Designing a nanobody against a plant NAD(P)-binding domain-containing protein

The surface this nanobody covered, on an NAD(P)-binding domain-containing protein from Mesangiospermae, was a largely hydrophobic helical face bordered by loops bearing positive charges. All structures and binding effects described here were predicted, and none was measured.

The target: MLLFHGNLDQFYKADRGAHNYYLEKGIVDGRPDHILNLIHYEDAASLSVAIMKKKFRGQIYLGCDDHPLSRQEMMDLVNKSGKFSKKFDKFTGTDGPLGKRLSNTRTRQEVGWEPKYPSFARFLESRI

The starting nanobody: EVQLVESGGGLVQAGGSLRLSCVASGISFKDQLMAWYRQPPGNERDWVATIFEDFTYFADSVKGRFTVSRDNAKNTLYLQMNSLEPEDTATYYCWDMQSNIWGQGTLVTVSS

The predicted pose of the binder on its target:
């Protein structure tokens, strides 16, 4: 079984995802050090196909990229990238879950799958 | 509750086309990874196609002949099957990965 951590806010592409939501808000009442385990939409799809083709049963694989990061780190990358028309201002929250940094090492090795975008930073370096 | 209902199956001659539909309730397809599977008579269920956001994938056996799409306003997933062959005879199921819910299936029979 493939497990994507979190609800819809772990998936992203250029104009969809948590970074886009935070940009629209500008100021967000959430803790900046909360850890996100992101995965690009394309990589989530290709991972799912790889698992479907191999007919894995009774196994749980984590669906995330190679590099967890905090909300703050994500938005610092967004602002530094110069690829968005808006700039994110700040997080104001101090409470809520911190999250955990998850690893996709077992997924990559056992499924034989590698993400096209191993990190959100690498995605932003690509032509979006 | 999540429910998926397939339709559009039937009898078609080799070389023909069919379009299958899968209508969902209880979820919004735009946020879901959806797939088509098929189960040939007396065989296991095989993966056919996947769609997530704008990204689509196909099994080698159907690549170039089948396409997948969705209509988010109607919460409907489509499988367009062209150049059908007798080997495409199967019960076709749609599947939602996040809920792990299957439809009841729709039978496609391709005669030679």
């Amino acid at each position: 079984m493939l497990l994507f951590h979190g609800n819809l806010d772990q998936f992203y592409k250029a104009d969809r995802g948590a970074h886009n939501y935070y940009l629209e808000k500008g100021i967000v009442d959430g803790r900046p050090d909360h850890i996100l385990n992101l995965i690009h939409y394309e990589d989530a799809a290709s991972l799912s196909v790889a698992i479907m083709k191999k007919k894995f049963r009774g196994q749980i694989y984590l669906g995330c990229d190679d590099h967890p990061l905090s909300r703050q780190e994500m938005m610092d990358l967004v602002n530094k990238s110069g690829k968005f028309s808006k700039k994110f201002d700040k997080f104001t929250g101090t409470d809520g879950p911190l999250g955990k940094r998850l690893s996709n090492t077992r997924t990559r090795q056992e499924v034989g799958w590698e993400p096209k975008y191993p990190s959100f930073a690498r995605f932003l370096e690509s032509r979006i | 509750e999540v429910q998926l209902v397939e339709s559009g199956g039937g009898l078609v001659q080799a070389g023909g086309s069919l379009r299958l539909s899968c209508v969902a309730s209880g979820i919004s397809f735009k946020d879901q990874l959806m797939a088509w599977y098929r189960q040939p008579p007396g065989n296991e269920r095989d993966w056919v196609a996947t769609i997530f956001e704008d990204f689509t994938y196909f099994a080698d056996s159907v690549k170039g002949r089948f396409t997948v799409s969705r209509d988010n306003a109607k919460n409907t997933l489509y499988l367009q099957m062209n150049s059908l062959e007798p080997e495409d005879t199967a019960t076709y199921y749609c599947w939602d990965m996040q809920s792990n819910i299957w439809g009841q299936g729709t039978l496609v029979t391709v005669s030679s």

Numbering ran sequentially along each chain, without an antibody scheme. Initially, the binder's CDR2 loop lay over target Tyr41 and Ala45, with acidic side chains reaching target Lys13 and Arg16, while binder Trp47 and Trp95 met target Met52. Each step altered the best design so far, called the parent.

1. Phe55→Leu was predicted to stabilize the complex, and the variant became the parent. In CDR2, the phenylalanine had touched target His40, Tyr41 and Glu42; leucine kept the latter two. Binder Asp54 gained a hydrogen bond to target Tyr41, while binder Lys30 lost both a backbone hydrogen bond and a like-charge encounter with target Arg16. The smaller side chain may have let the loop settle better.

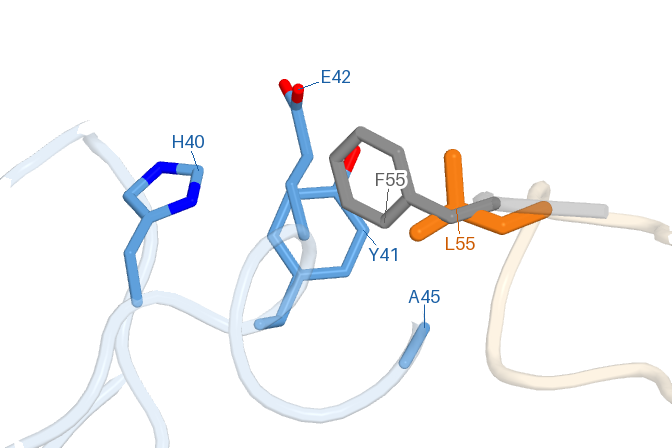
Phe55→Leu beside target His40, Tyr41 and Glu42, with the old side chain gray, the new one orange and target residues blue. Only one of the repeated predictions is pictured each time, with dashes for its possible hydrogen bonds; the text counts only contacts that most of the models share.

2. Asp54→Glu/Leu55→Asn brought a large loss in predicted engagement, so the parent stayed. The binder shifted, and neither position kept steady contact, giving up the hydrogen bond to target Tyr41 and the packing against Tyr41 and Glu42. Polar asparagine may have replaced leucine poorly, though the substitutions were not separated.

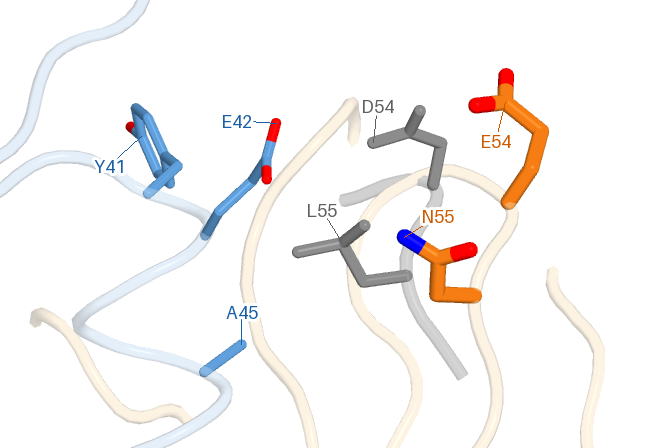
Asp54→Glu/Leu55→Asn near target Tyr41, Glu42 and Ala45.

3. With Glu53→Asp/Leu55→Tyr, the binder's modelled hold was far weaker, and both were dropped. Aspartate preserved CDR2's salt bridges to target Lys13 and Arg16, and tyrosine still met Tyr41 and Glu42, but binder Asp54 lost its hydrogen bond. Either the shorter acid or the bulkier ring could have displaced the loop.

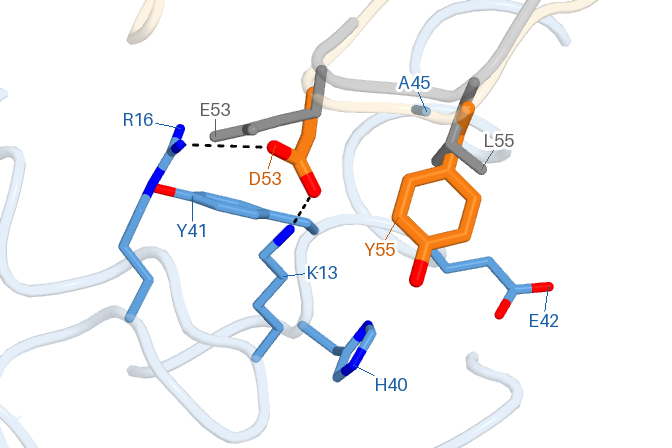
Glu53→Asp/Leu55→Tyr among target Lys13, Arg16, Tyr41 and Glu42.

4. Leu33→Met/Glu53→Asp destabilized the computed complex and was set aside. In CDR1, methionine rested against target Ala44, Ala45 and Ser48, which leucine had only grazed. Binder Asp53 kept the salt bridges, yet its neighbor Asp54 again lost the bond to target Tyr41, suggesting a cost to shortening residue 53.

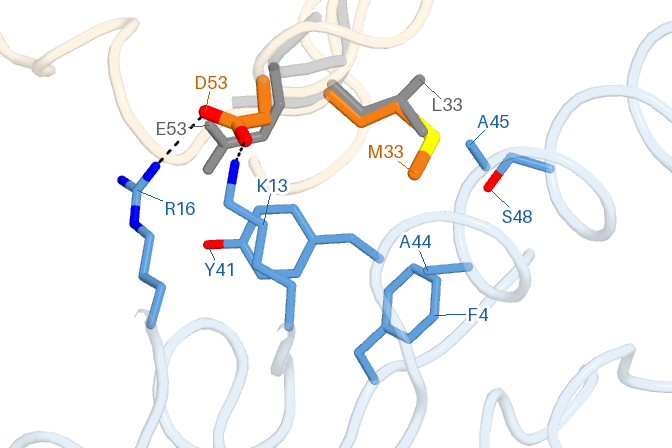
Leu33→Met/Glu53→Asp with target Lys13, Arg16, Ala45 and Ser48.

5. For Phe52→Trp/Tyr57→Asn, the predicted outcome was a large loss of engagement, and the parent stood. The original CDR2 rings had together covered target Phe11, Tyr41, Ala45 and Val49. The variant could not be placed reliably, so crowding by tryptophan and lost packing with asparagine remained conjectures.

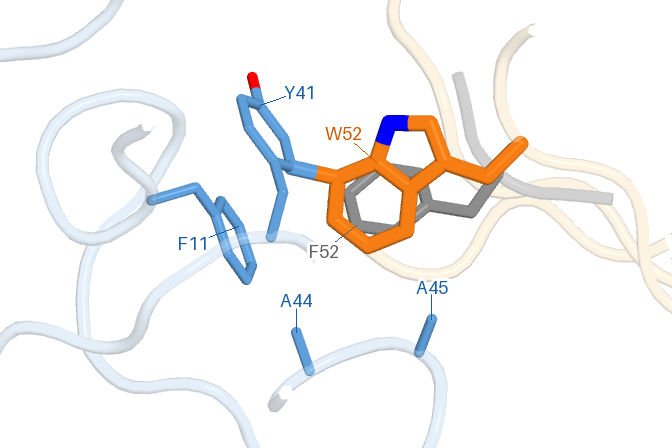
Phe52→Trp beside target Phe11, Tyr41 and Ala45.

6. In the Leu33→Met/Glu53→Tyr/Gln98→Arg variant, the predicted hold was stronger, and all three were carried forward. Tyrosine traded the salt bridges for packing against target Phe11, Lys13 and Arg16, kept Tyr41, and hydrogen-bonded to Arg16. Methionine met target Ala45 and Ser48; in CDR3, arginine made no lasting contact where glutamine had brushed target Leu8 and Phe11. A ring can lie along lysine and arginine stems, a plausible source of the gain, although no substitution was isolated.

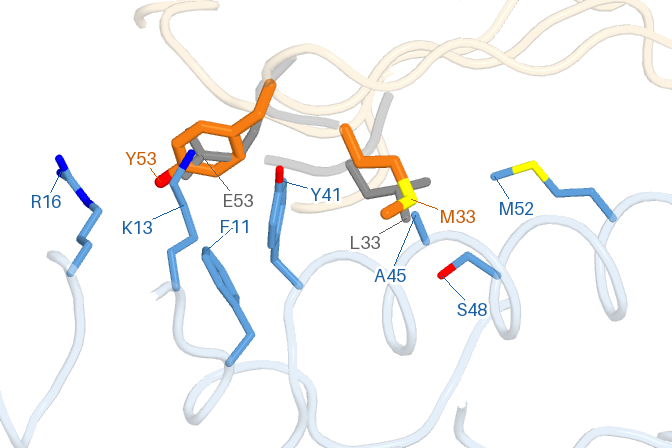
Leu33→Met/Glu53→Tyr among target Phe11, Lys13, Arg16 and Ser48.

7. Leu55→Trp greatly destabilized the modelled complex and was discarded. Tryptophan kept target Tyr41 but exchanged Glu42 for Lys13, and binder Asp54 lost its hydrogen bond. As with phenylalanine and tyrosine, a large ring here seemed to disturb its neighbor.

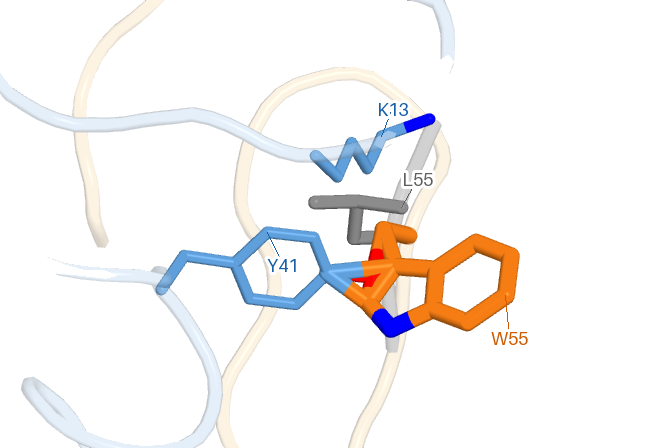
Leu55→Trp near target Lys13 and Tyr41, with the old binder laid onto the new pose.

8. Phe52→Arg sharply reduced predicted engagement, leaving the parent in place. Phenylalanine had nestled among target Phe11, Tyr41 and Ala45, whereas the variant found no dependable binding arrangement. Burying a charge in that hydrophobic patch was probably costly.

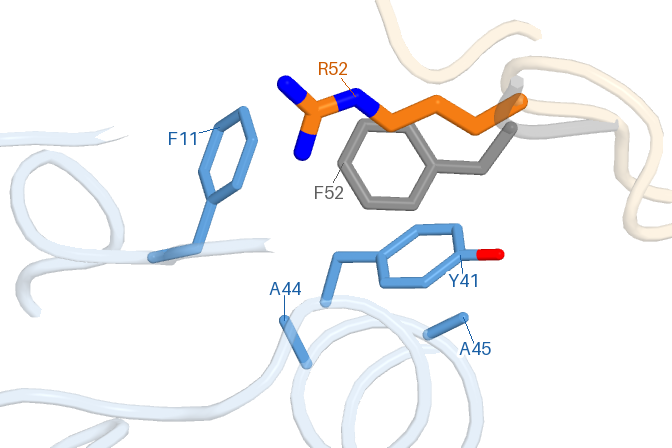
Phe52→Arg near target Phe11, Tyr41 and Ala45, with the variant laid onto the earlier design's pose.

9. With Tyr53→Ile/Tyr57→Trp, the computed hold was much weaker, and neither was kept. Isoleucine reached only target Tyr41, abandoning Phe11, Lys13 and Arg16, while tryptophan retained tyrosine's contacts with target Ala45 and Val49. That pointed toward binder position 53 without clearing the tryptophan.

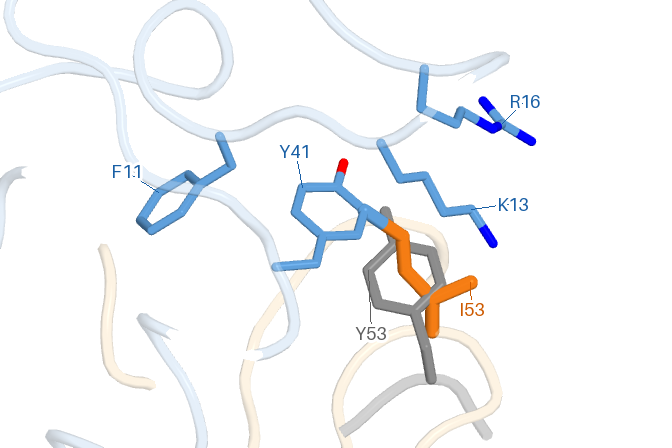
Tyr53→Ile beside target Phe11, Lys13, Arg16 and Tyr41.

10. Asp54→Gly/Tyr57→Phe left the complex's predicted stability about unchanged, and the parent remained. Phenylalanine still covered target Ala45 and Val49, suggesting the hydroxyl was dispensable. Glycine gave up the hydrogen bond to target Tyr41, so losing that bond alone probably did not explain the earlier setbacks.

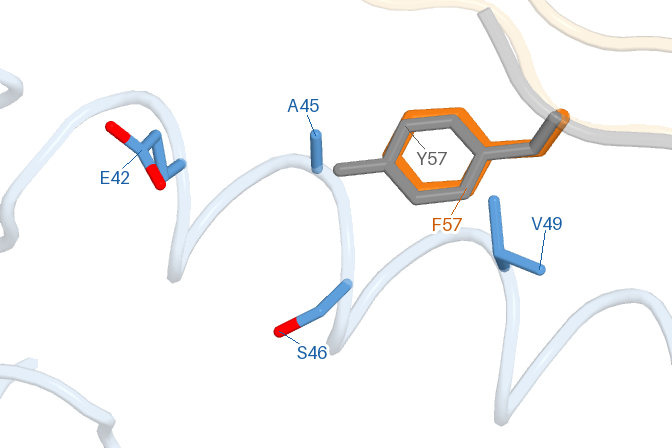
Tyr57→Phe against target Ala45, Ser46 and Val49.

11. Asp54→Glu/Met97→Val improved predicted engagement and gave the new parent. Glutamate kept the hydrogen bond to target Tyr41 and added packing against it, perhaps through its extra methylene. In CDR3, valine lost methionine's contact with target Phe4 and only skimmed Met52. Credit could not be divided, but glutamate was evidently tolerated beside binder Leu55, casting suspicion on step 2's asparagine.

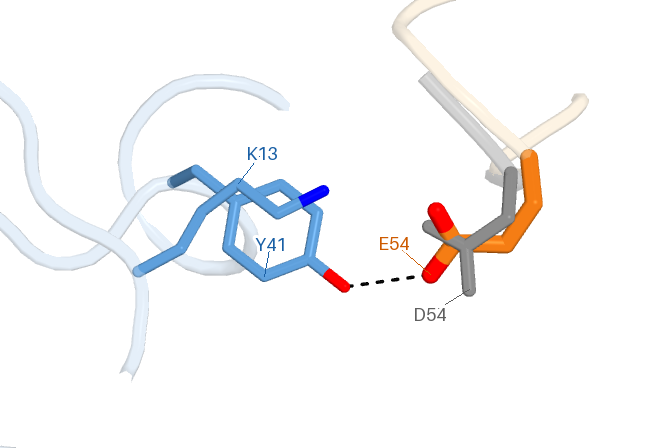
Asp54→Glu near target Lys13 and Tyr41.

12. In the Met33→Ile/Phe52→Tyr/Leu55→Asn variant, the modelled hold was far weaker, and the parent was retained. Isoleucine and asparagine made only glancing contacts where their predecessors had lain against the helical face. The new tyrosine kept target Tyr41 and Ala45, but both it and binder Tyr53 lost target Phe11. Any of these losses could have contributed.

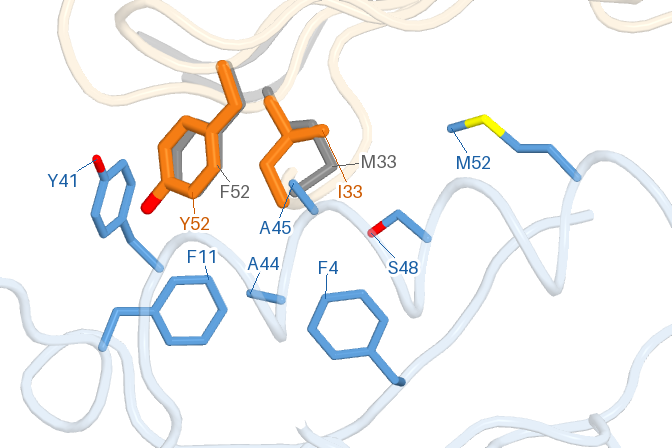
Met33→Ile/Phe52→Tyr among target Phe11, Tyr41, Ala45 and Ser48.

13. Arg98→Asp left the computed complex about as stable as before and was not adopted. Neither side chain touched the target consistently, which probably explained why reversing this CDR3 charge mattered so little.

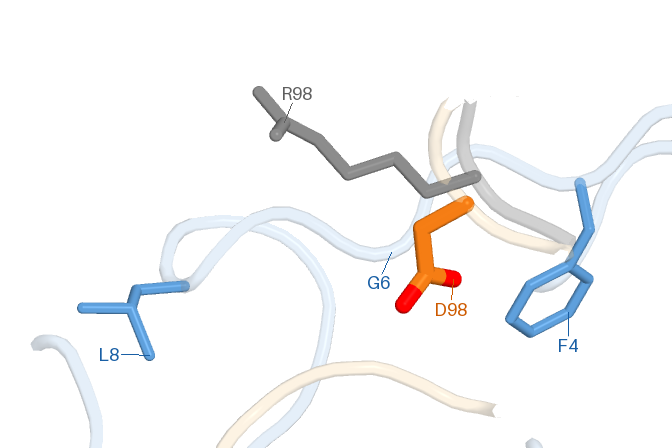
Arg98→Asp with target Phe4, Gly6 and Leu8.

14. Tyr53→Phe made essentially no difference to predicted engagement, so tyrosine stayed. Phenylalanine lost the hydrogen bond to target Arg16 but lay against it, as well as Phe11, Lys13 and Tyr41. The ring appeared to matter more than its hydroxyl.

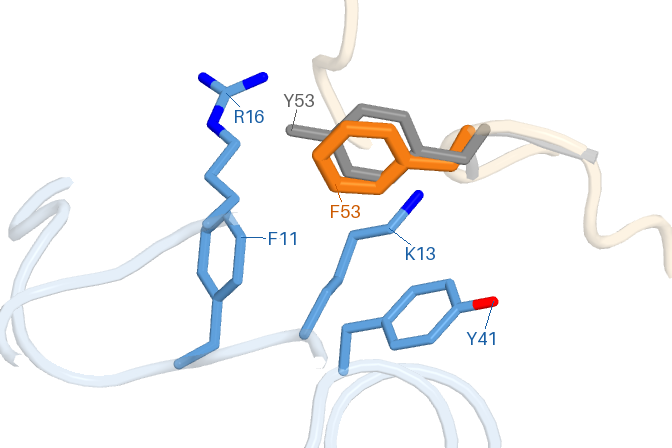
Tyr53→Phe beside target Phe11, Lys13, Arg16 and Tyr41.

15. With Tyr53→Asp, the predicted hold was far weaker, and the parent stood. Aspartate formed a salt bridge with target Lys13 and kept Tyr41, but lost Phe11 and Arg16; binder Glu54 also let go of target Tyr41. Matching the nearby positive charge apparently could not replace aromatic packing.

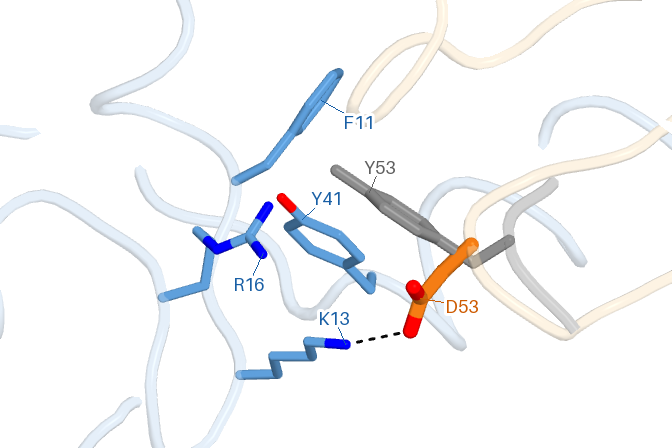
Tyr53→Asp beside target Phe11, Lys13, Arg16 and Tyr41.

16. Phe52→Ala/Leu55→His strongly destabilized the modelled complex and was dropped. Alanine scarcely reached target Ala45, histidine found no steady partner, and the binder shifted, its Tyr53 leaving target Phe11 and Tyr41. New CDR3 contacts with target Phe4, Leu8 and Phe11 seemingly could not offset the lost CDR2 packing.

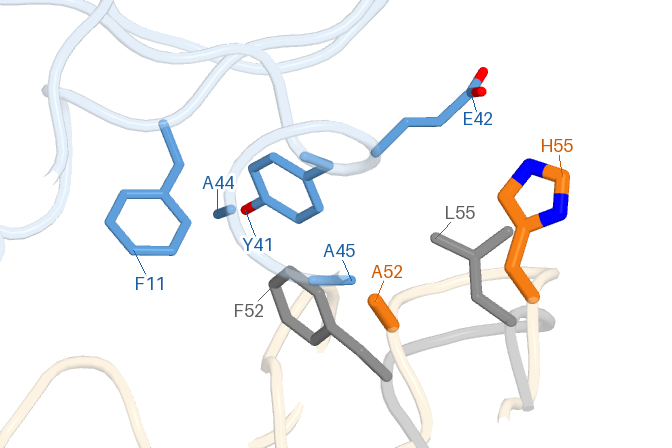
Phe52→Ala/Leu55→His near target Phe11, Tyr41, Glu42 and Ala45.

17. The predicted outcome of Tyr57→Leu was a loss of engagement, and tyrosine was retained. Leucine touched target Ala45 but missed Val49; binder Thr50 also lost target Val49, and binder Phe52 lost target Ala45. Despite gains elsewhere, including a salt bridge from binder Glu54 to target Lys13, leucine seemed too short to span this surface.

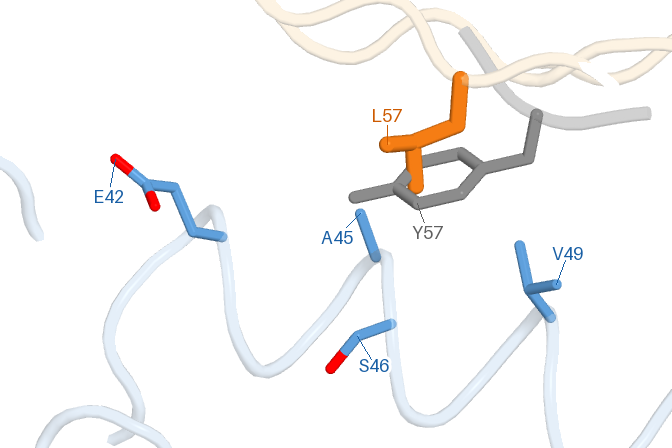
Tyr57→Leu against target Ala45, Ser46 and Val49.

The best design came from step 11 and carried Leu33→Met/Glu53→Tyr/Asp54→Glu/Phe55→Leu/Met97→Val/Gln98→Arg. It was predicted to bind far better than the start, with a confidently modelled interface.

Its sequence: EVQLVESGGGLVQAGGSLRLSCVASGISFKDQMMAWYRQPPGNERDWVATIFYELTYFADSVKGRFTVSRDNAKNTLYLQMNSLEPEDTATYYCWDVRSNIWGQGTLVTVSS

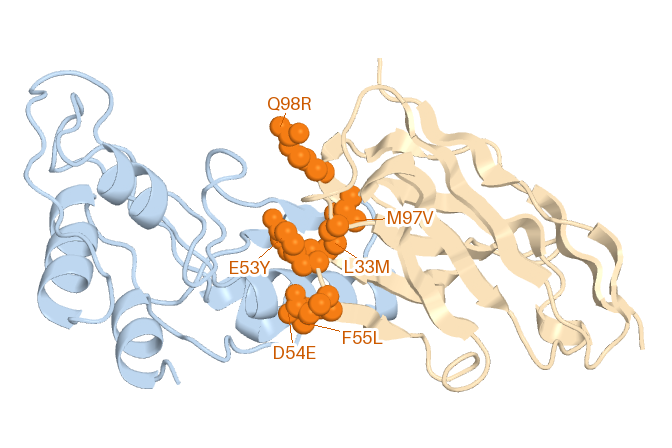
The whole final complex, with the target pale blue, the binder pale orange and side chains differing from the start as orange spheres.

The predictions favored a binder whose CDR2 fitted closely around target Phe11, Tyr41 and Ala45: phenylalanine at 52, tyrosine or phenylalanine at 53 and 57, and leucine at 55. Binder Glu54 and Met33 suited this arrangement, though each arrived with other substitutions, and the charge at binder position 98 mattered little. Binder Trp47 and Trp95 against target Met52, and salt bridges from binder Asp31 and Asp46 to target Arg16 and Lys55, rounded out the interface but were never varied. The predictions disfavored every design that replaced binder Phe52, put a ring or asparagine back in place of Leu55, shortened residue 57, or placed aspartate at 53. Even beside its positive charges, this target was predicted to prefer a well-seated aromatic ring to an acid at that position.